# Editing a minibinder against a Ruegeria carbohydrate binding domain-containing protein

The target was a carbohydrate binding domain-containing protein from Ruegeria.

Target sequence: MISLGLSITSLAARSRHGTASLNLVANGSFEAETTGWAPFSSTTLAIEAGRLRVIAGAAAIRVSQDVSALVQGQQYRLTADIDASASNGTVTARINNTVSTTGSLVVLSVEAGQSGTFEANFTARAEDDVLLFNNTRGLGDYWLDNIKIEPV

Starting binder: SLIAQIKQEYQQQMRQLEREYLAEAKELQQQLREARARLQQNQQNPQKKKEIEEEIERIRARMRADRQKYQKKAREILQAYLQQMAAAQ

Structure prediction before any mutation:
């Protein structure tokens, strides 16, 4: 039987108490407000209770950070707290070579209405240099926190 | 142990890099907010509007440069860490 909740909780607890982060993401906990995070098109960003709210506009609801430090062929673990409780669509975390979902690696997929801590591995491709979070136009806001990319 | 030392050095370097980047980025964000407020107050003065728009572009160019510098340094730190870990294992 897979005990995903126990494993995630155990790793997070040890990381928080005894090991500093190996995280490549700048400001993934939003202590410096939205610094380092770029809204796409008419998307707007706000900080609410220490989380990033990604607010719907007239286009895809998307936010990104340059992650050009990624090394081709290296495996990473992406972790994020994602709250899609107000979303009618799937919120995804993706790696790409531009701020677009076309051709992207979909690393995390969070079903509409779900909330929690999500984690998955990916291997960086040549020219992968953007982390983006996305929801389909019109399908609602989402909240992000504790975003990390760590080498495995 | 050697592995623990390699991880500790990487963590220390990345924390320092992030602190430096976020401190400057936060200052530039404040400057940008102030410049945008002045632009709004001077919409009716074409010369001041142009001067403030140029100031905003200089601030944004610095923010882009700082992001690039952060990523370049982060990549160097990560590559050194990966090389050291491979040699230690």
């Amino acid at each position: 039987m897979i005990s995903l909740g126990l494993s995630i909780t155990s790793l997070a607890a040890r990381s928080r108490h005894g090991t500093a982060s190996l995280n490549l993401v700048a400001n993934g906990s939003f202590e410096a407000e939205t610094t380092g995070w770029a809204p796409f098109s008419s998307t707007t960003l706000a900080i609410e209770a220490g989380r990033l709210r990604v607010i719907a506009g007239a286009a895809a609801i998307r936010v990104s950070q340059d992650v050009s430090a990624l090394v081709q062929g290296q495996q990473y673990r992406l972790t994020a707290d994602i709250d899609a409780s107000a979303s009618n669509g799937t919120v995804t975390a993706r790696i790409n070579n531009t701020v677009s979902t076309t051709g992207s690696l979909v690393v995390l997929s969070v079903e509409a209405g779900q909330s929690g801590t999500f984690e998955a591995n990916f291997t960086a491709r040549a020219e992968d240099d953007v982390l983006l979070f996305n929801n389909t136009r019109g399908l609602g806001d989402y909240w992000l926190d504790n975003i990390k990319i760590e080498p495995v | 142990s050697l592995i623990a030392q390699i991880k500790q050095e990487y963590q220390q370097q990345m924390r320092q890099l992030e602190r430096e980047y976020l401190a400057e980025a936060k200052e530039l964000q404040q400057q940008l907010r102030e410049a945008r407020a002045r632009l709004q107050q001077n919409q009716q003065n074409p010369q001041k509007k142009k001067e403030i728009e140029e100031e905003i572009e200089r601030i944004r160019a610095r923010m882009r440069a700082d992001r690039q510098k952060y990523q370049k340094k982060a990549r160097e730190i990560l590559q050194a860490y990966l090389q050291q870990m491979a040699a230690a294992q």

All structures and binding effects described here were predicted by computation rather than measured.

## The two helices and the target's nonpolar patch

Introduced into the starting binder, Tyr10Val/Gln71Gly/Leu82Phe produced a gain in predicted binding and became the parent sequence. On helix 2, Leu82 had rested against target Gln74; the broader Phe82 also reached Val71 and Pro151, good nonpolar partners for a ring. That may have outweighed the hydrogen bonds to the target backbone given up at positions 10 and 71.

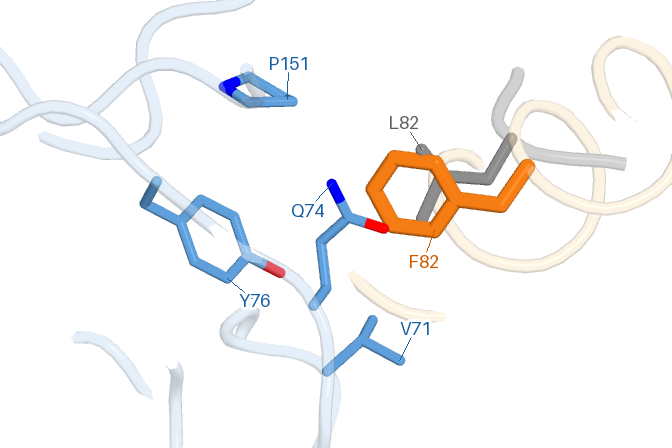
Leu82Phe, with the old side chain gray, the new one orange, and target Val71, Gln74, Tyr76 and Pro151 blue. In every panel, a dashed line is a polar contact in that particular model; the discussion ignores those that don't recur across predictions.

Next came Lys26Phe/Phe82Asn, which hurt predicted binding badly. Small, polar Asn82 kept none of the ring's steady contacts. On helix 1, Phe26 only grazed the target where lysine had lain against its Ala32, and the binder shifted.

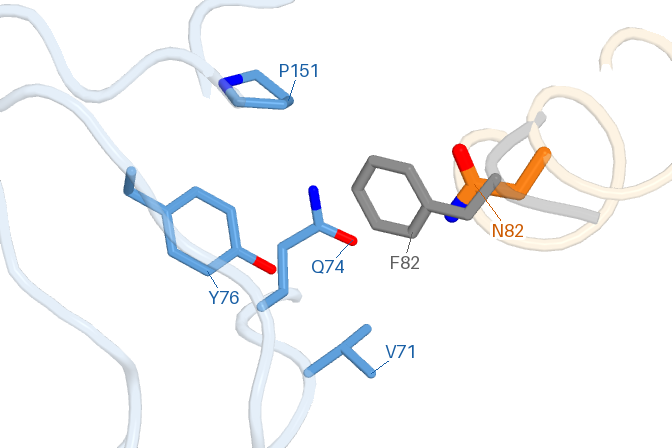
Phe82Asn beside target Val71, Gln74, Tyr76 and Pro151.

Put simply, Val10Trp/Ala74Val made the modelled binder stick far less tightly. Val74 settled against target Ala69, but Trp10, despite its size, hardly met target Leu22, which valine had contacted. The indole may have fitted poorly there.

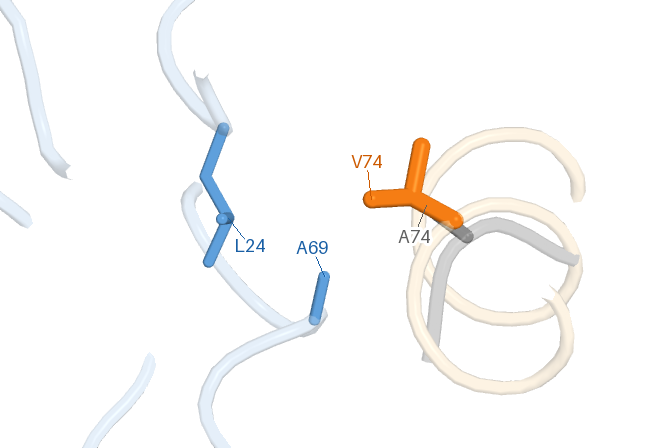
Ala74Val near target Leu24 and Ala69.

When the binder took on Asp66Asn/Leu78Val, its predicted engagement was enhanced, and both edits were kept. Leu78 had contacted only target Leu24, whereas Val78 met Leu22, Leu24 and Ala69. Binder Tyr81 gained target Pro151, and Phe82 gained target Tyr76, so the shorter side chain perhaps let helix 2 seat better. Position 66 had no lasting contact before or after.

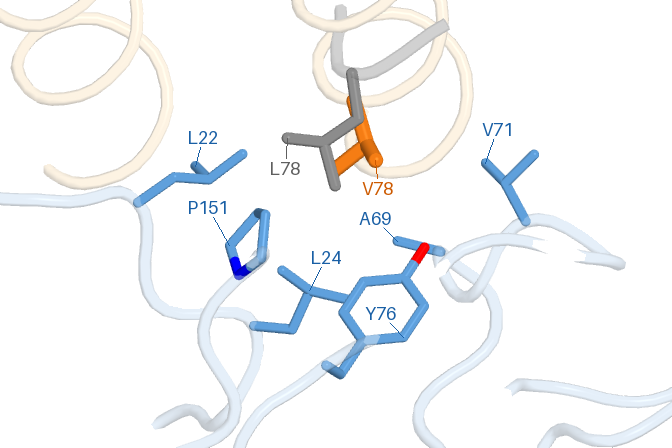
Leu78Val among target Leu22, Leu24, Ala69, Val71, Tyr76 and Pro151.

The Lys7Phe/Lys26Arg/Gln79Leu edits compromised predicted affinity. Phe7 lay along target Ala20 to Leu22 and Leu79 against target Val71, replacing glancing contacts, while Arg26 stayed peripheral. But the binder moved, and the contacts just gained by Tyr81 and Phe82 disappeared, apparently a poor trade.

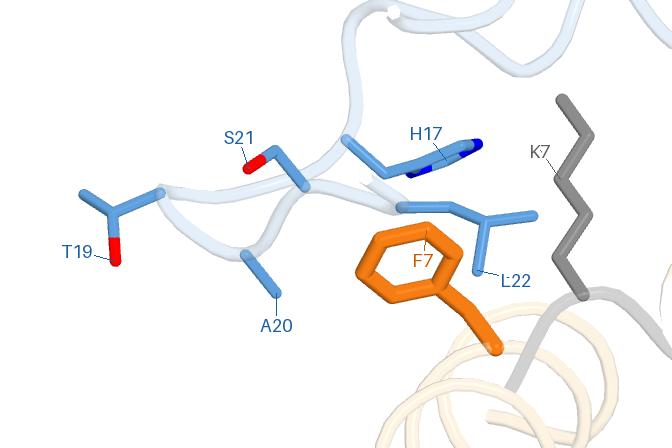
Lys7Phe near target Ala20, Ser21 and Leu22.

Set against the parent sequence, Val10Ile/Ala74Val/Tyr81Ile was far inferior in computed binding. Ile10 kept target Leu22 and Val74 met target Leu24 and Ala69, but Ile81 lost the ring's contact with target Pro151. The binder shifted and its Val78 and Phe82 shed contacts, suggesting that helix 2 had been unseated.

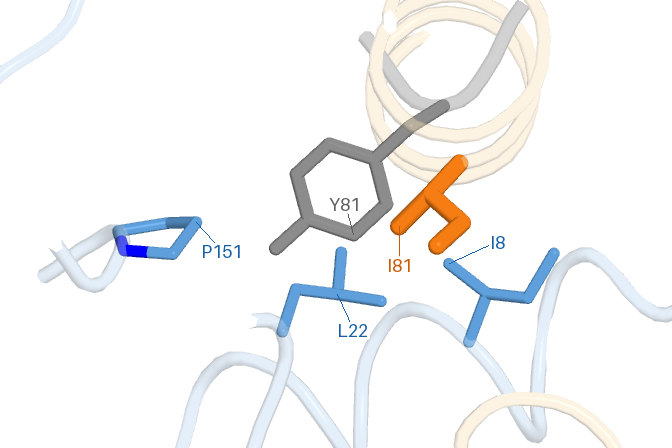
Tyr81Ile beside target Leu22 and Pro151.

## Target Thr35 and the Ser68 to Val71 loop

Introduced alone into the parent sequence, Gln29Glu produced a predicted gain in binding and was carried forward. Both side chains, on helix 1, lay against target Thr35 and hydrogen-bonded to it, but a charged carboxylate can be the stronger acceptor for a hydroxyl. Binder Arg75 also regained a bond to the backbone of target Leu70.

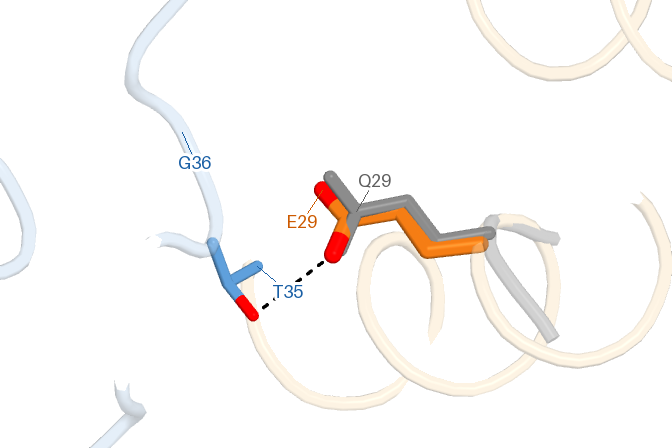
Gln29Glu beside target Thr35 and Gly36.

Consider Glu29His/Val78Leu, which hurt predicted binding greatly. His29 left target Thr35 to bond with Glu33, and Leu78 kept only target Leu24 of valine's partners. Binder Glu18 also lost its backbone bond to target Asn27. Both helices were disturbed, so either edit could have been responsible.

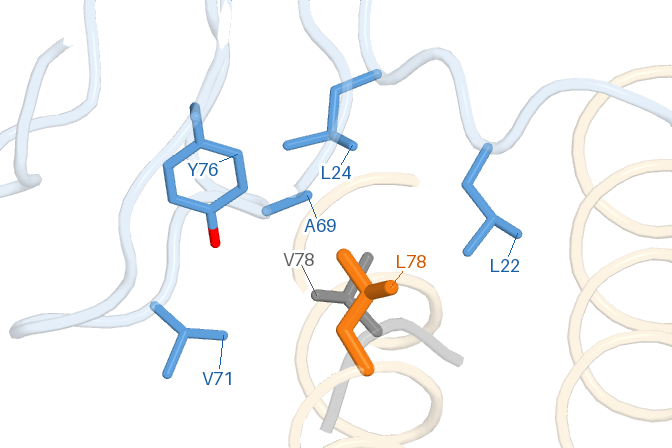
Val78Leu among target Leu22, Leu24, Ala69, Val71 and Tyr76.

In short, Glu29Gln/Arg75Phe/Phe82Leu made the predicted grip much looser. Gln29 still bonded to target Thr35, but Phe75, though it touched target Ala69 and Val71, could not donate arginine's hydrogen bonds to the backbone of Ser68 and Leu70. The smaller Leu82 fell short of target Tyr76 and Pro151.

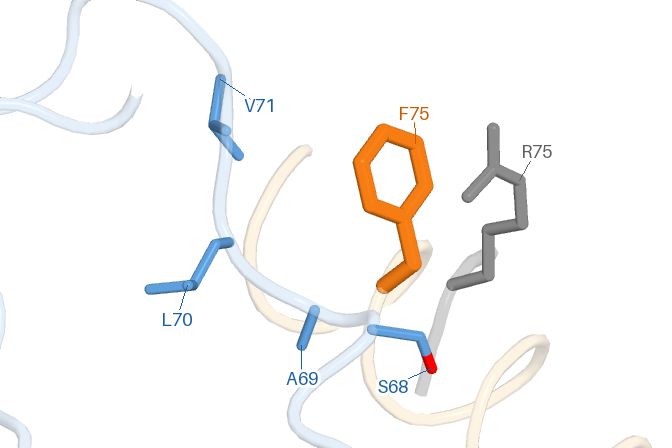
Arg75Phe along target Ser68, Ala69, Leu70 and Val71.

Once the binder took on Glu18Asp/Glu29Met, its expected engagement was severely impaired. Asp18, one methylene shorter, no longer bonded to the backbone of target Asn27. Met29 lay against target Thr35 without a hydrogen bond, so helix 1 seemed to have lost its polar hold in both places.

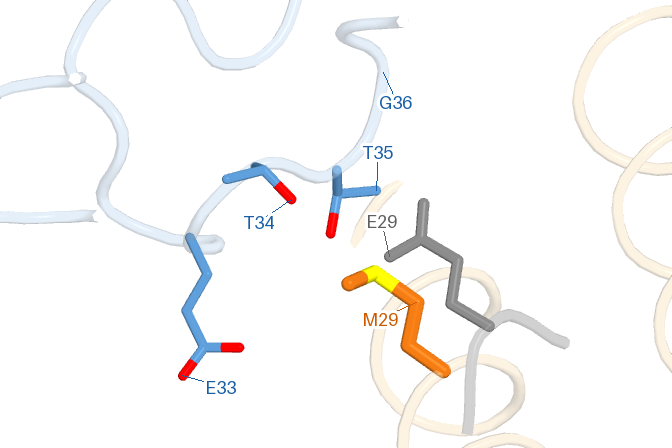
Glu29Met near target Glu33, Thr34, Thr35 and Gly36.

The Tyr21Phe/Phe82Tyr edits sharply reduced computed affinity. Phe21 stayed on target Ala26. Tyr82 hydrogen-bonded to target Gln74 but abandoned Val71, Tyr76 and Pro151, as though satisfying its hydroxyl drew the ring off that patch. The binder moved, and Glu29 lost its bond to target Thr35.

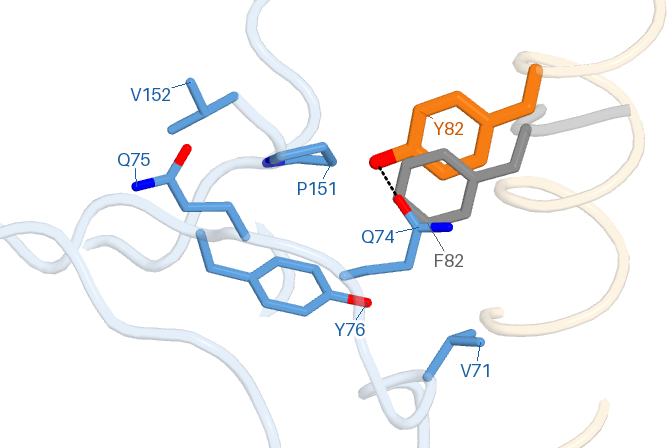
Phe82Tyr among target Val71, Gln74, Tyr76 and Pro151.

Compared with the parent sequence, the Lys7Ser/Arg75Gln variant was inferior in predicted binding. Position 7 only brushed the target either way. Shorter, neutral Gln75 kept target Ala69 but lost the backbone bonds on both sides of it, the likelier cost. The bond from Glu29 to target Thr35 went too.

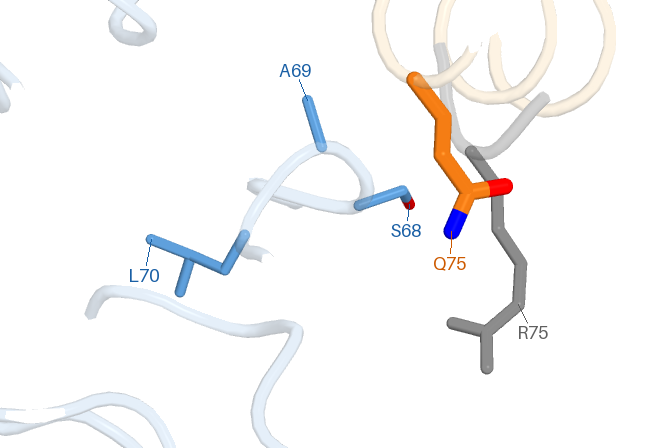
Arg75Gln beside target Ser68, Ala69 and Leu70.

## Target Ala20 to Asn27 and the neighboring surface

Brought into the parent sequence, Lys7Glu/Val10Leu/Lys26Glu produced a large loss in predicted binding. The lysines had only skimmed the target, while Val10 had rested on its Leu22. The variant could not be placed reliably, so contacts could not distinguish the charge reversals from the added bulk.

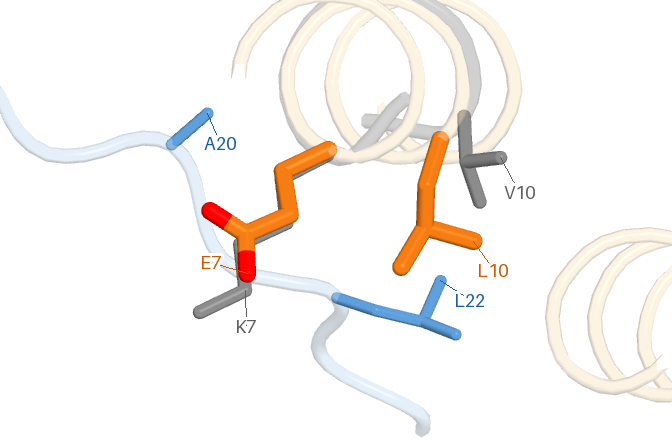
Val10Leu and Lys7Glu, laid onto the parent's pose, near target Ala20 and Leu22.

As for Met14Gly, it hurt modelled binding. Methionine had reached from helix 1 to target Leu22, which glycine scarcely touched. Binder Tyr81 lost that leucine too, and Val78 lost target Ala69. Methionine probably supported this nonpolar cluster, though glycine can also destabilize a helix.

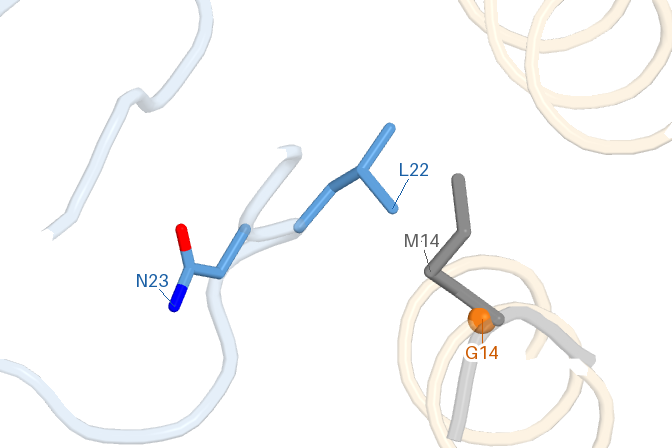
Met14Gly beside target Leu22 and Asn23.

Put plainly, Lys26Trp/Tyr81Ala was predicted to make the binder stick far less tightly. Alanine removed the ring that had spanned target Leu22 and Pro151, and tryptophan added bulk near target Thr35. No dependable binding arrangement emerged, leaving the cause uncertain.

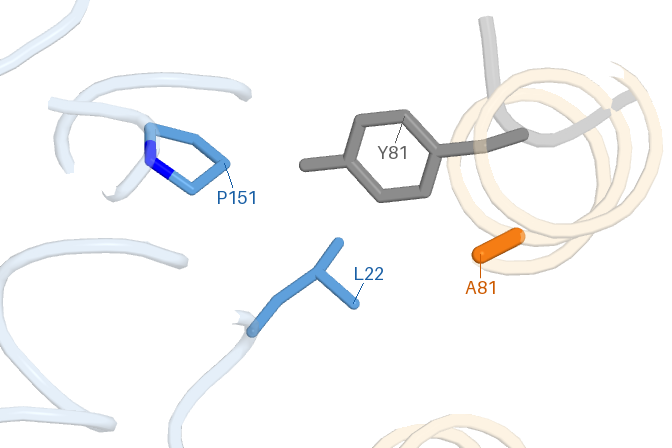
Tyr81Ala with target Leu22 and Pro151.

With Lys7Tyr/Gln8Phe/Arg75Tyr, the binder's expected engagement was greatly impaired. Tyr7 met target Ser21, while Phe8 found no steady partner. Tyr75 covered target Ala69 to Val71 without arginine's backbone bonds, and Glu29 lost its bond to target Thr35. Aromatic packing again seemed a poor substitute on this loop.

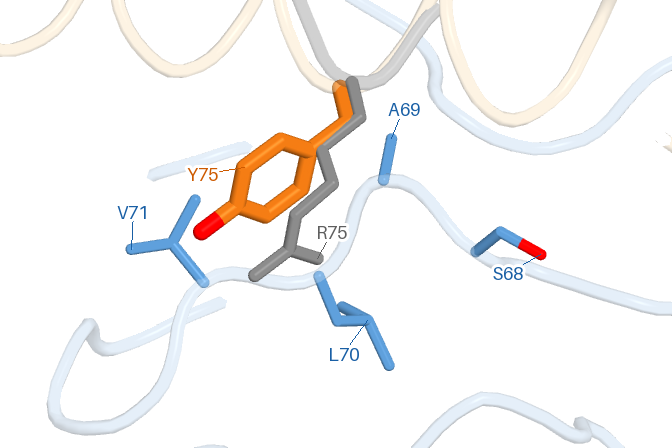
Arg75Tyr along target Ser68, Ala69, Leu70 and Val71.

The Arg15Gln/Glu18Gln edits boosted predicted affinity and joined the parent sequence. Gln18 stayed on target Ala26 but bonded to the backbone of Asn23 in place of Asn27. An amide can donate as well as accept, which may have suited this loop. Position 15 made no steady contact either way, although an effect of removing its charge could not be excluded.

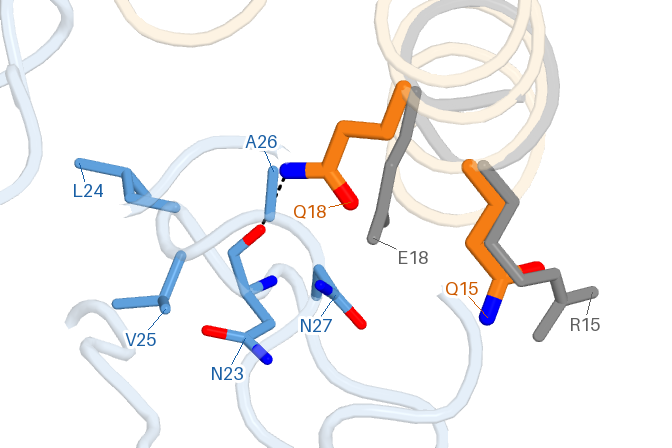
Glu18Gln and Arg15Gln with target Asn23 through Asn27.

Against that parent sequence, Gln11Arg/Glu29His/Gly71Tyr was far inferior in computed binding. Arg11 moved its backbone bond from target Ser21 to Ala20 and reached Leu22, while Tyr71 bonded to the backbone of target Asp66. His29, however, nearly let go of target Thr35, a loss that may have outweighed those additions.

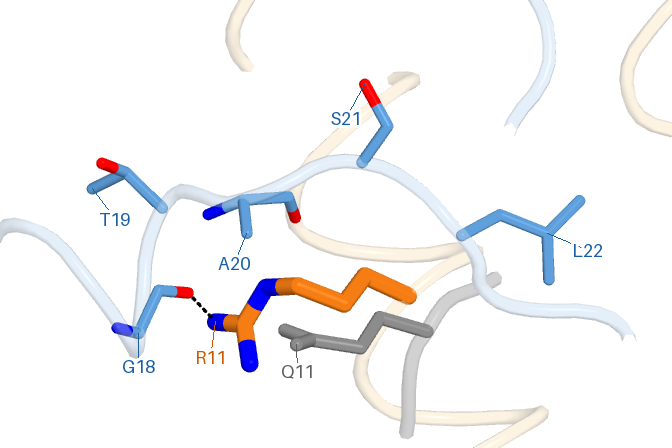
Gln11Arg near target Ala20, Ser21 and Leu22.

## The whole interface

The best design carried Tyr10Val/Arg15Gln/Glu18Gln/Gln29Glu/Asp66Asn/Gln71Gly/Leu78Val/Leu82Phe. It was predicted to bind far better than the start, with a confidently modelled interface.

Final binder: SLIAQIKQEVQQQMQQLQREYLAEAKELEQQLREARARLQQNQQNPQKKKEIEEEIERIRARMRANRQKYGKKAREIVQAYFQQMAAAQ

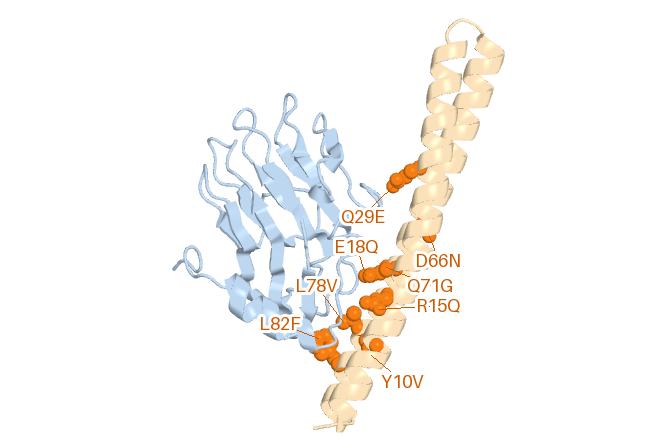
The final complex, with the target pale blue, the binder pale orange and side chains that differ from the start as orange spheres.

On helix 2, the predictions favored compact Val78 against target Leu24 and Ala69, aromatic Tyr81 across target Leu22 and Pro151, and nonpolar Phe82 among target Val71, Gln74, Tyr76 and Pro151. Arg75 supplied hydrogen bonds to the backbone of target Ser68 and Leu70.

On helix 1, they favored nonpolar Val10 and Met14 on target Leu22, glutamines at 11 and 18 bonding to the target backbone, and a carboxylate at 29 for target Thr35. Binder Tyr21 and Leu22 completed the packing around target Ala26.

They disfavored replacing Arg75 or Glu29, truncating Met14, shortening position 18, enlarging positions 10 or 78, removing the ring at 81 and adding polarity at 82. Only Gln29Glu and Met14Gly were tried alone, so the other preferences remained inferences from combined edits.